# Side-chain replacements in a nanobody against NusB

The nanobody covered a surface of the gammaproteobacterial transcription antitermination protein NusB where helices and loops presented aromatic and aliphatic side chains, charged groups and exposed backbone.

Target sequence: MSKRKLIESRKSARFFLIQALYQWQIAQNSLSEISANLADNPKFSEANSEYFHEALQGITQKRTELNQLLNPFLDRDIENVDPIERSILWLGAYELENQPDIPYKSVINEAVELAKQFGAEGSHRYINGVLDKLAKTIPSRQAENVK

Starting binder: QVQLVESGGGSVQAGGSLRLSCAASGNTDSLKNVGWFRQAPGKEREGVAALMREGLFPYYADSVKGRFTVSLDNAKNTVYLQMNSLKPEDTALYYCAATTSEGILSFFRGERIDYWGQGTQVTVSA

Residues were numbered sequentially along each chain, without an antibody numbering scheme. The binder's CDR2 loop lay over target Phe15, Tyr22, Ile84 and Phe118, while CDR3 followed the target from Lys116 to Glu121. All structures and binding effects here were computed, and none was observed experimentally. Each variant was built on the current lead, initially the starting binder, and compared with it.

## 1. Leu105 to Tyr

Binder Leu105 rested against target Asp82, Ile84, Gly119 and Ala120, with backbone hydrogen bonds to Phe118 and Gly119. On a quick pass, tyrosine seemed to hurt predicted binding badly, and it was dropped. No reliable complex emerged, perhaps because the ring was too large for the site.

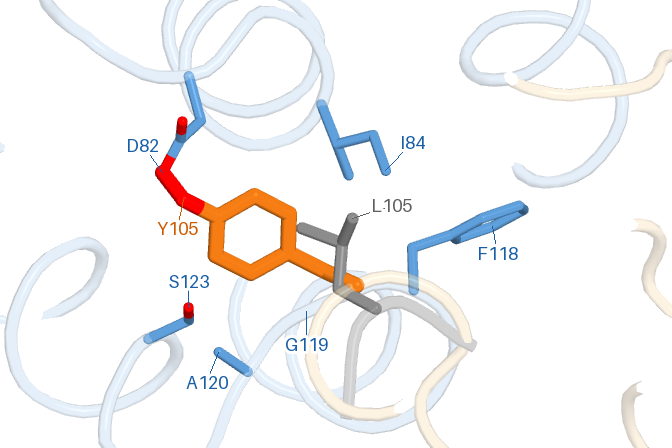
Leu105 to Tyr, with the old side chain gray, the new one orange, and target residues including Asp82, Ile84 and Phe118 blue. Dashes in these pictures mark polar contacts in a single prediction; the text goes by what most predictions agree on, which may be fewer bonds.

## 2. Ile104 to Leu

Binder Ile104 touched target Phe118 and hydrogen-bonded to the Gln117 backbone. With leucine introduced, predicted affinity rose, and the variant became the current lead. The contacts were unchanged, but moving the side-chain branch away from the backbone may have eased the fit against Phe118.

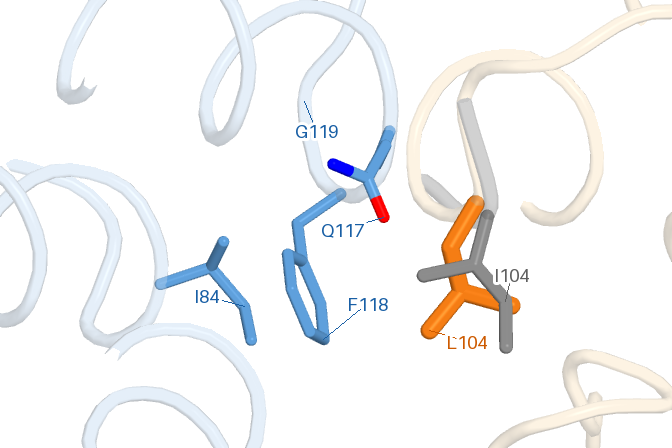
Ile104 to Leu beside target Ile84, Gln117 and Phe118.

## 3. Met52 to Leu

Binder Met52 lay against target Phe15, Gln117 and Phe118. The change to leucine left the modelled hold neither tighter nor looser, so methionine stayed. Leucine lost Gln117 but kept both rings, which apparently accepted either hydrophobic side chain. Binder Leu56 and Phe57 also reached target Leu38 and Ile34, respectively.

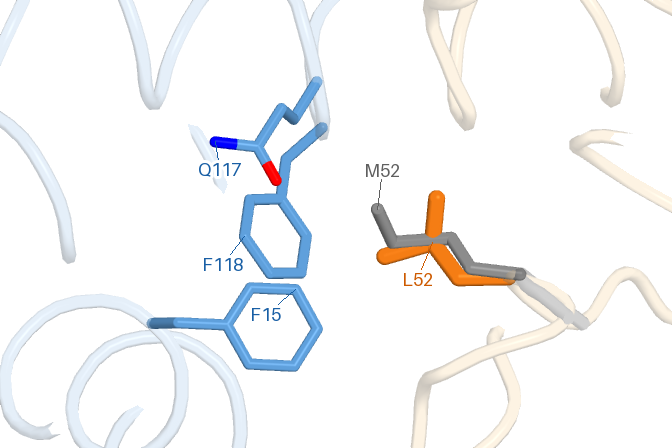
Met52 to Leu beside target Phe15, Gln117 and Phe118.

## 4. Tyr59 to Phe, Gly103 to Gln, Glu111 to Tyr

Binder Tyr59 touched target Tyr22 and Ile84 and hydrogen-bonded to Asp82. Binder Gly103 paired with the backbone of target Lys116 and Gln117, and Glu111 sat near the like-charged target Glu121. The combined effect on computed binding was strongly negative, and the set was discarded.

Phe59 gained target Phe118 but lacked the hydroxyl for Asp82. Gln103 kept its backbone bonds, Tyr111 found no lasting partner, and binder Leu105 lost target Ile84. Either lost contact could have mattered.

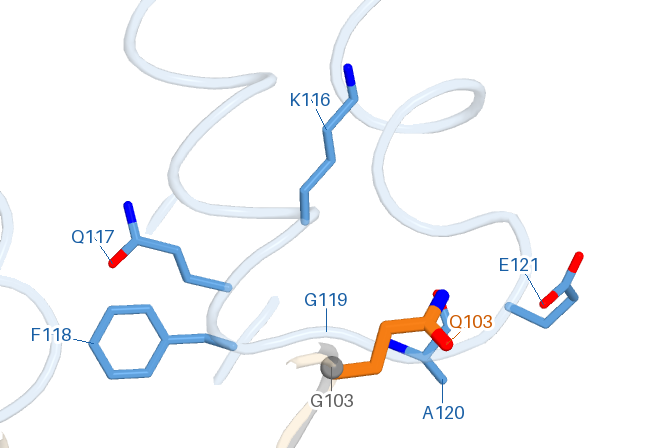
Gly103 to Gln along target Lys116 through Glu121.

## 5. Ser106 to Leu

Binder Ser106 touched target Ala120 and made a backbone bond to Gly119. The leucine variant was predicted to engage the target far less strongly than the current lead did, and was rejected. It kept those contacts and added target Glu121, so a hydrophobic group may have been costly beside that acid.

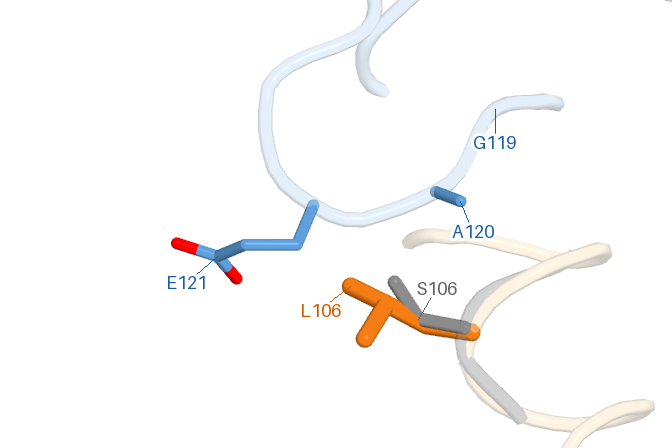
Ser106 to Leu beside target Gly119, Ala120 and Glu121.

## 6. Asn33 to Phe, Val34 to Met, Pro58 to Ala

Binder Asn33 and Val34, in CDR1, had no persistent target contacts, and Pro58 grazed target Tyr22. A quick pass suggested that the replacements helped predicted binding, and all were carried forward.

Phe33 only brushed target Gln117, Met34 stayed off the interface, and Ala58 still grazed Tyr22. Binder Glu54 reached target Phe15 and Gly55 made a backbone bond to target Asn41, while Met52 lost Gln117. The loops may have settled differently, though no single replacement could be credited.

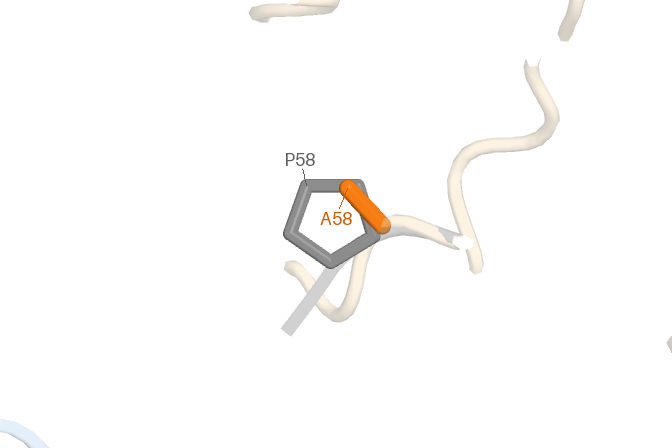
Pro58 to Ala, with no target residue near enough to draw.

## 7. Gly55 to Ser

The backbone of binder Gly55 hydrogen-bonded to target Asn41. With serine introduced, computed affinity held steady, and glycine was retained. Serine kept that bond, touched target Phe15 and hydrogen-bonded to Gln19. The cost of stripping water from the hydroxyl may have offset these additions.

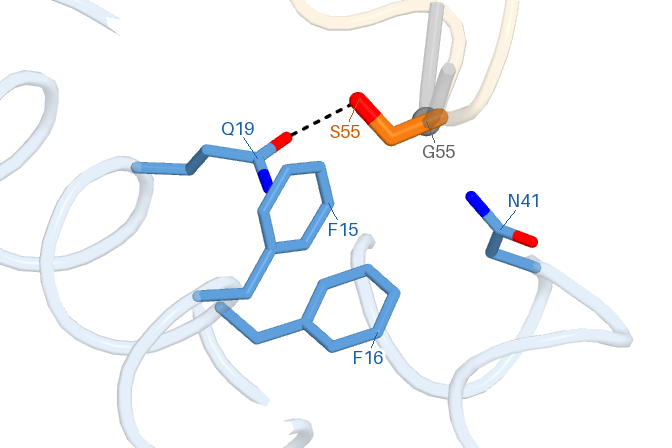
Gly55 to Ser beside target Phe15, Gln19 and Asn41.

## 8. Gly103 to Tyr

Binder Gly103 made backbone bonds to target Lys116 and Gln117. Changing it to tyrosine loosened the predicted hold, so glycine stayed. The ring spread over target Lys116, Gly119, Ala120, Glu121 and His124, but the Gln117 bond disappeared, as did that between binder Ser106 and target Gly119. Backbone pairing seemed to be worth more than the added packing.

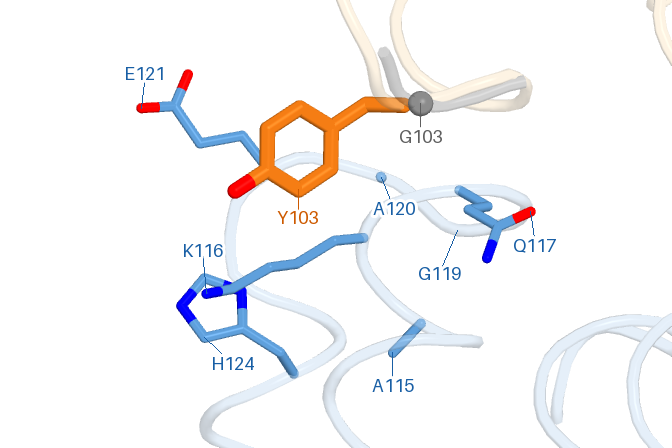
Gly103 to Tyr beside target Lys116, Gln117, Gly119 and His124.

## 9. Gly103 to Tyr, Leu104 to Ile, Ser106 to Lys

These binder residues together hydrogen-bonded to the target backbone at Lys116, Gln117, Gly119 and Glu121, and Leu104 touched target Phe118. The effect on modelled binding was strongly negative, and the current lead stood. The variant could not be placed reliably. Tyr103 and Ile104 had each been less favorable separately, so the part played by lysine remained unknown.

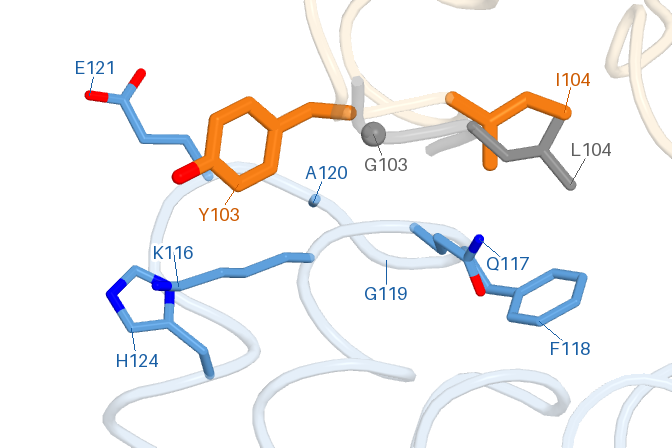
Gly103 to Tyr and Leu104 to Ile near target Lys116, Gln117 and Phe118.

## 10. Phe57 to Leu, Gly103 to Tyr, Leu105 to Tyr

Binder Phe57 contacted target Gln19, Tyr22 and Ile84. Binder Gly103 and Leu105 paired with the target backbone from Lys116 to Gly119, with Leu105 also against Asp82 and Ile84. In the prediction, this variant engaged NusB far less strongly than the current lead did, and it was set aside. Its placement was uncertain, as with Tyr105 alone, so Leu57 could not be judged.

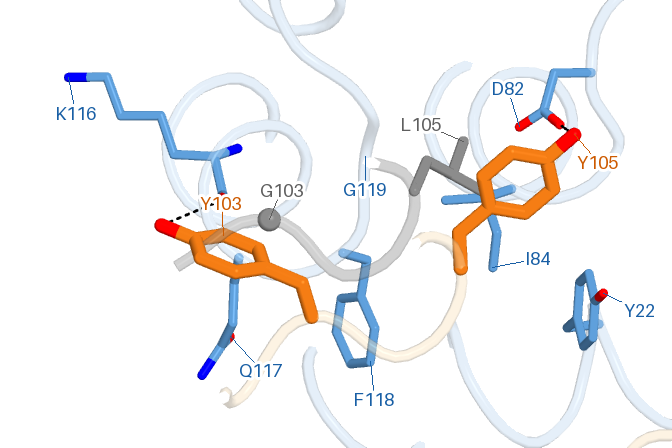
Leu105 to Tyr and Gly103 to Tyr near target Asp82, Ile84 and Lys116 through Gly119.

## 11. Met52 to Leu, Leu56 to Gly, Glu111 to His

Binder Met52 touched target Phe15 and Phe118, Leu56 had no stable partner, and Glu111 lay near target Glu121. On a quick pass, the set seemed to help computed binding, and it became the current lead.

Leu52 kept only Phe15, Gly56 made no lasting contact, and His111 skimmed Glu121. The contacts gained by binder Glu54 and Gly55 in variant 6 disappeared. Since Leu52 alone had been neutral earlier, reduced charge repulsion or a more flexible CDR2 seemed likelier explanations, though neither was isolated.

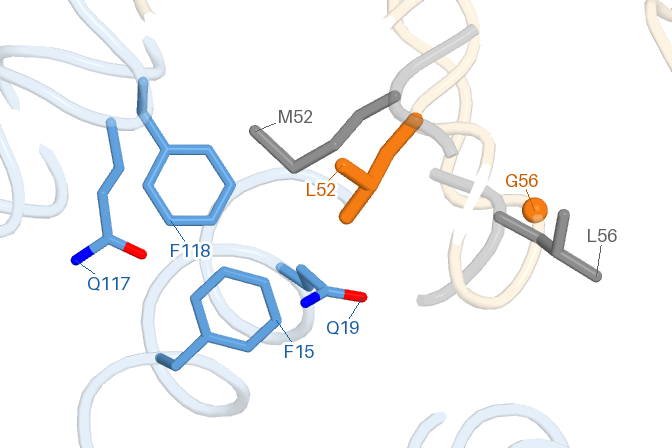
Met52 to Leu and Leu56 to Gly near target Phe15, Gln19 and Phe118.

## 12. Glu54 to Ser, Leu104 to Phe, Arg109 to Phe

Binder Glu54 formed a salt bridge with target Lys43. Leu104 made backbone bonds to target Gln117 and Phe118, and Arg109 grazed target Asp82 and Ala120. With the replacements introduced, predicted affinity fell sharply, and none was kept.

Ser54 merely brushed target Asn41, and Phe109 brushed Ala120. Phe104 reached target Ile84 but lost its Phe118 backbone bond, while binder Leu105 lost target Asp82. The missing salt bridge and crowding in CDR3 were both plausible causes.

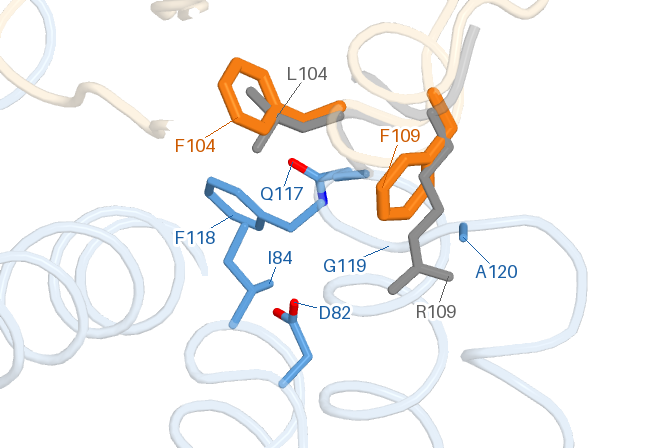
Leu104 to Phe and Arg109 to Phe near target Asp82, Ile84, Phe118 and Ala120.

## 13. Ala58 to Met, Ser106 to Arg, His111 to Arg

Binder Ala58 and His111 lightly touched target Tyr22 and Glu121, respectively, while Ser106 bonded to the target backbone at Gly119 and Glu121. The change made the modelled hold looser and was not adopted.

Arg106 traded the bond to the Glu121 backbone for a salt bridge, Met58 still grazed Tyr22, and Arg111 had no steady partner. Packing was also lost between binder Glu54 and target Lys43, and between binder Tyr59 and target Asp82. These losses may have outweighed the new charge pair.

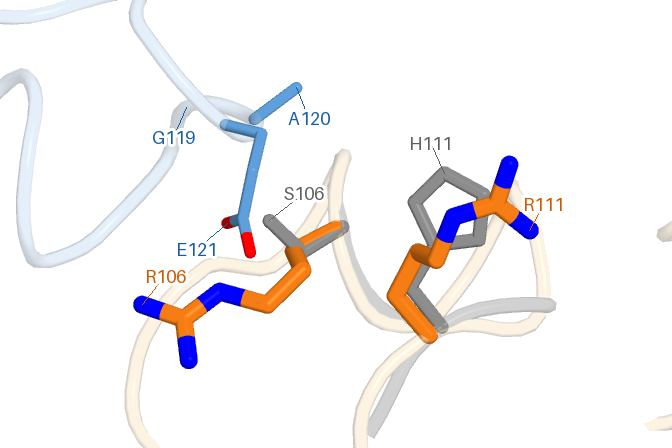
Ser106 to Arg and His111 to Arg near target Gly119, Ala120 and Glu121.

## 14. Phe57 to Asn

Binder Phe57 nestled among target Gln19, Tyr22, Ile84 and Phe118. The effect of asparagine on predicted binding was strongly negative, so phenylalanine remained. Only the Gln19 contact survived, suggesting that a small polar amide could not cover this largely hydrophobic patch.

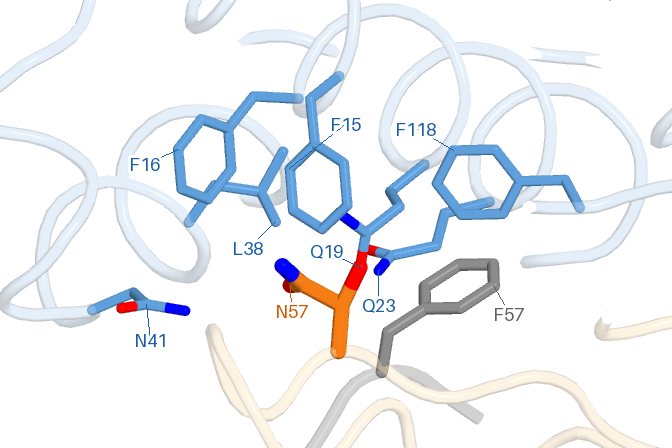
Phe57 to Asn near target Phe15, Gln19 and Phe118.

## 15. Phe33 to Gly, Tyr59 to Ile, Leu104 to Ile

Binder Phe33 brushed target Gln117, Tyr59 contacted target Tyr22, Asp82 and Ile84, and Leu104 paired with target Gln117 and Phe118. The variant was computed to engage NusB far less strongly than the current lead did, and was dropped.

Gly33 had no lasting contact, Ile59 kept only Ile84, and Ile104 lost the Phe118 backbone bond. Hydrogen bonds from binder Tyr60 and Ser106 to target Tyr22 and Glu121, respectively, also vanished. Losing the tyrosine probably compounded the known disadvantage of Ile104.

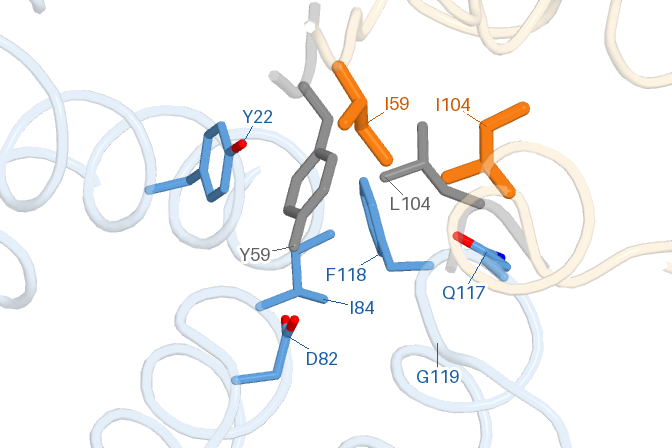
Leu104 to Ile and Tyr59 to Ile near target Tyr22, Asp82, Ile84 and Phe118.

## 16. Leu105 to Gly, Ser106 to Ala, Arg112 to Tyr

Binder Leu105 sat among target Asp82, Ile84, Glu85, Gly119 and Ala120. Ser106 bonded to target Gly119 and Glu121, and binder Arg112 grazed the latter. A quick pass indicated severe harm to predicted binding, and the current lead stood. No dependable complex was obtained, plausibly because the leucine side chain and serine hydroxyl were removed together.

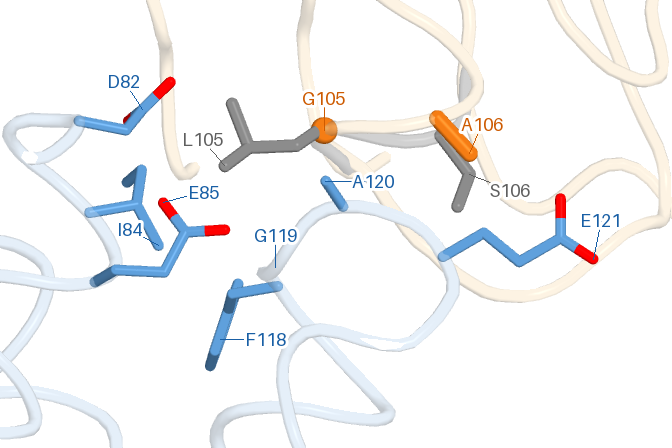
Leu105 to Gly and Ser106 to Ala near target Asp82, Ile84, Gly119 and Glu121.

## 17. Ala58 to Asn

Binder Ala58 made only glancing contact with target Tyr22. With asparagine introduced, modelled affinity fell steeply, and alanine was kept. Asn58 still grazed Tyr22, while binder Glu54 lost its packing against target Lys43. The contacts did not explain so large a drop.

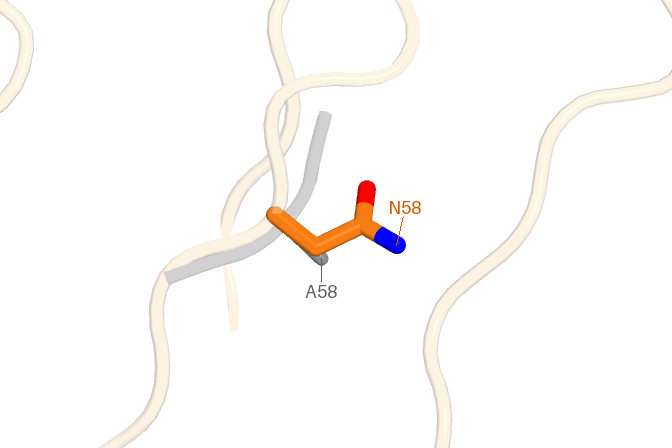
Ala58 to Asn, with no target residue within drawing range.

## The resulting design and what NusB favored

Variant 11 was the best overall, with far better predicted binding than the start. It carried Asn33 to Phe, Val34 to Met, Met52 to Leu, Leu56 to Gly, Pro58 to Ala, Ile104 to Leu and Glu111 to His.

Final binder: QVQLVESGGGSVQAGGSLRLSCAASGNTDSLKFMGWFRQAPGKEREGVAALLREGGFAYYADSVKGRFTVSLDNAKNTVYLQMNSLKPEDTALYYCAATTSEGLLSFFRGHRIDYWGQGTQVTVSA

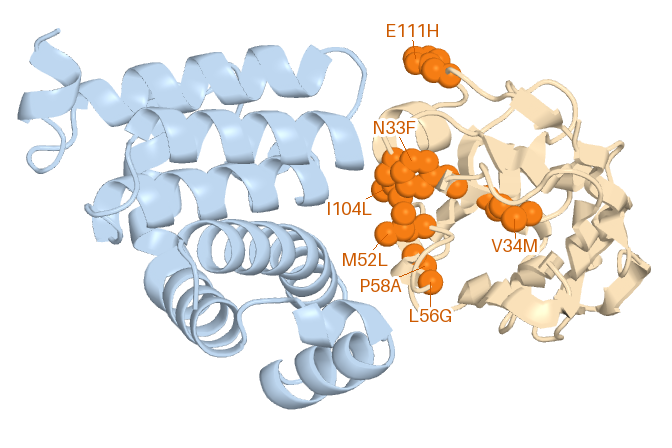
The final complex, with the target pale blue, the binder pale orange, and side chains differing from the start as orange spheres.

The predictions favored a CDR3 that paired with the target backbone between Lys116 and Glu121, using glycine at binder position 103, leucines at 104 and 105, and a small polar serine at 106. In CDR2, they favored aromatic Phe57 on the hydrophobic patch around target Tyr22, Ile84 and Phe118, while binder position 52 accepted methionine or leucine. Less certainly, because the evidence came from combined replacements, they favored Tyr59 bonded to target Asp82, acidic Glu54 opposite target Lys43, and no acid at 111 beside target Glu121.

The predictions argued against tyrosine at binder positions 103 or 105, isoleucine at 104, leucine at 106, and asparagine at 57 or 58. Overall, they favored preserving backbone hydrogen bonds and a close hydrophobic fit over adding contacts with larger side chains.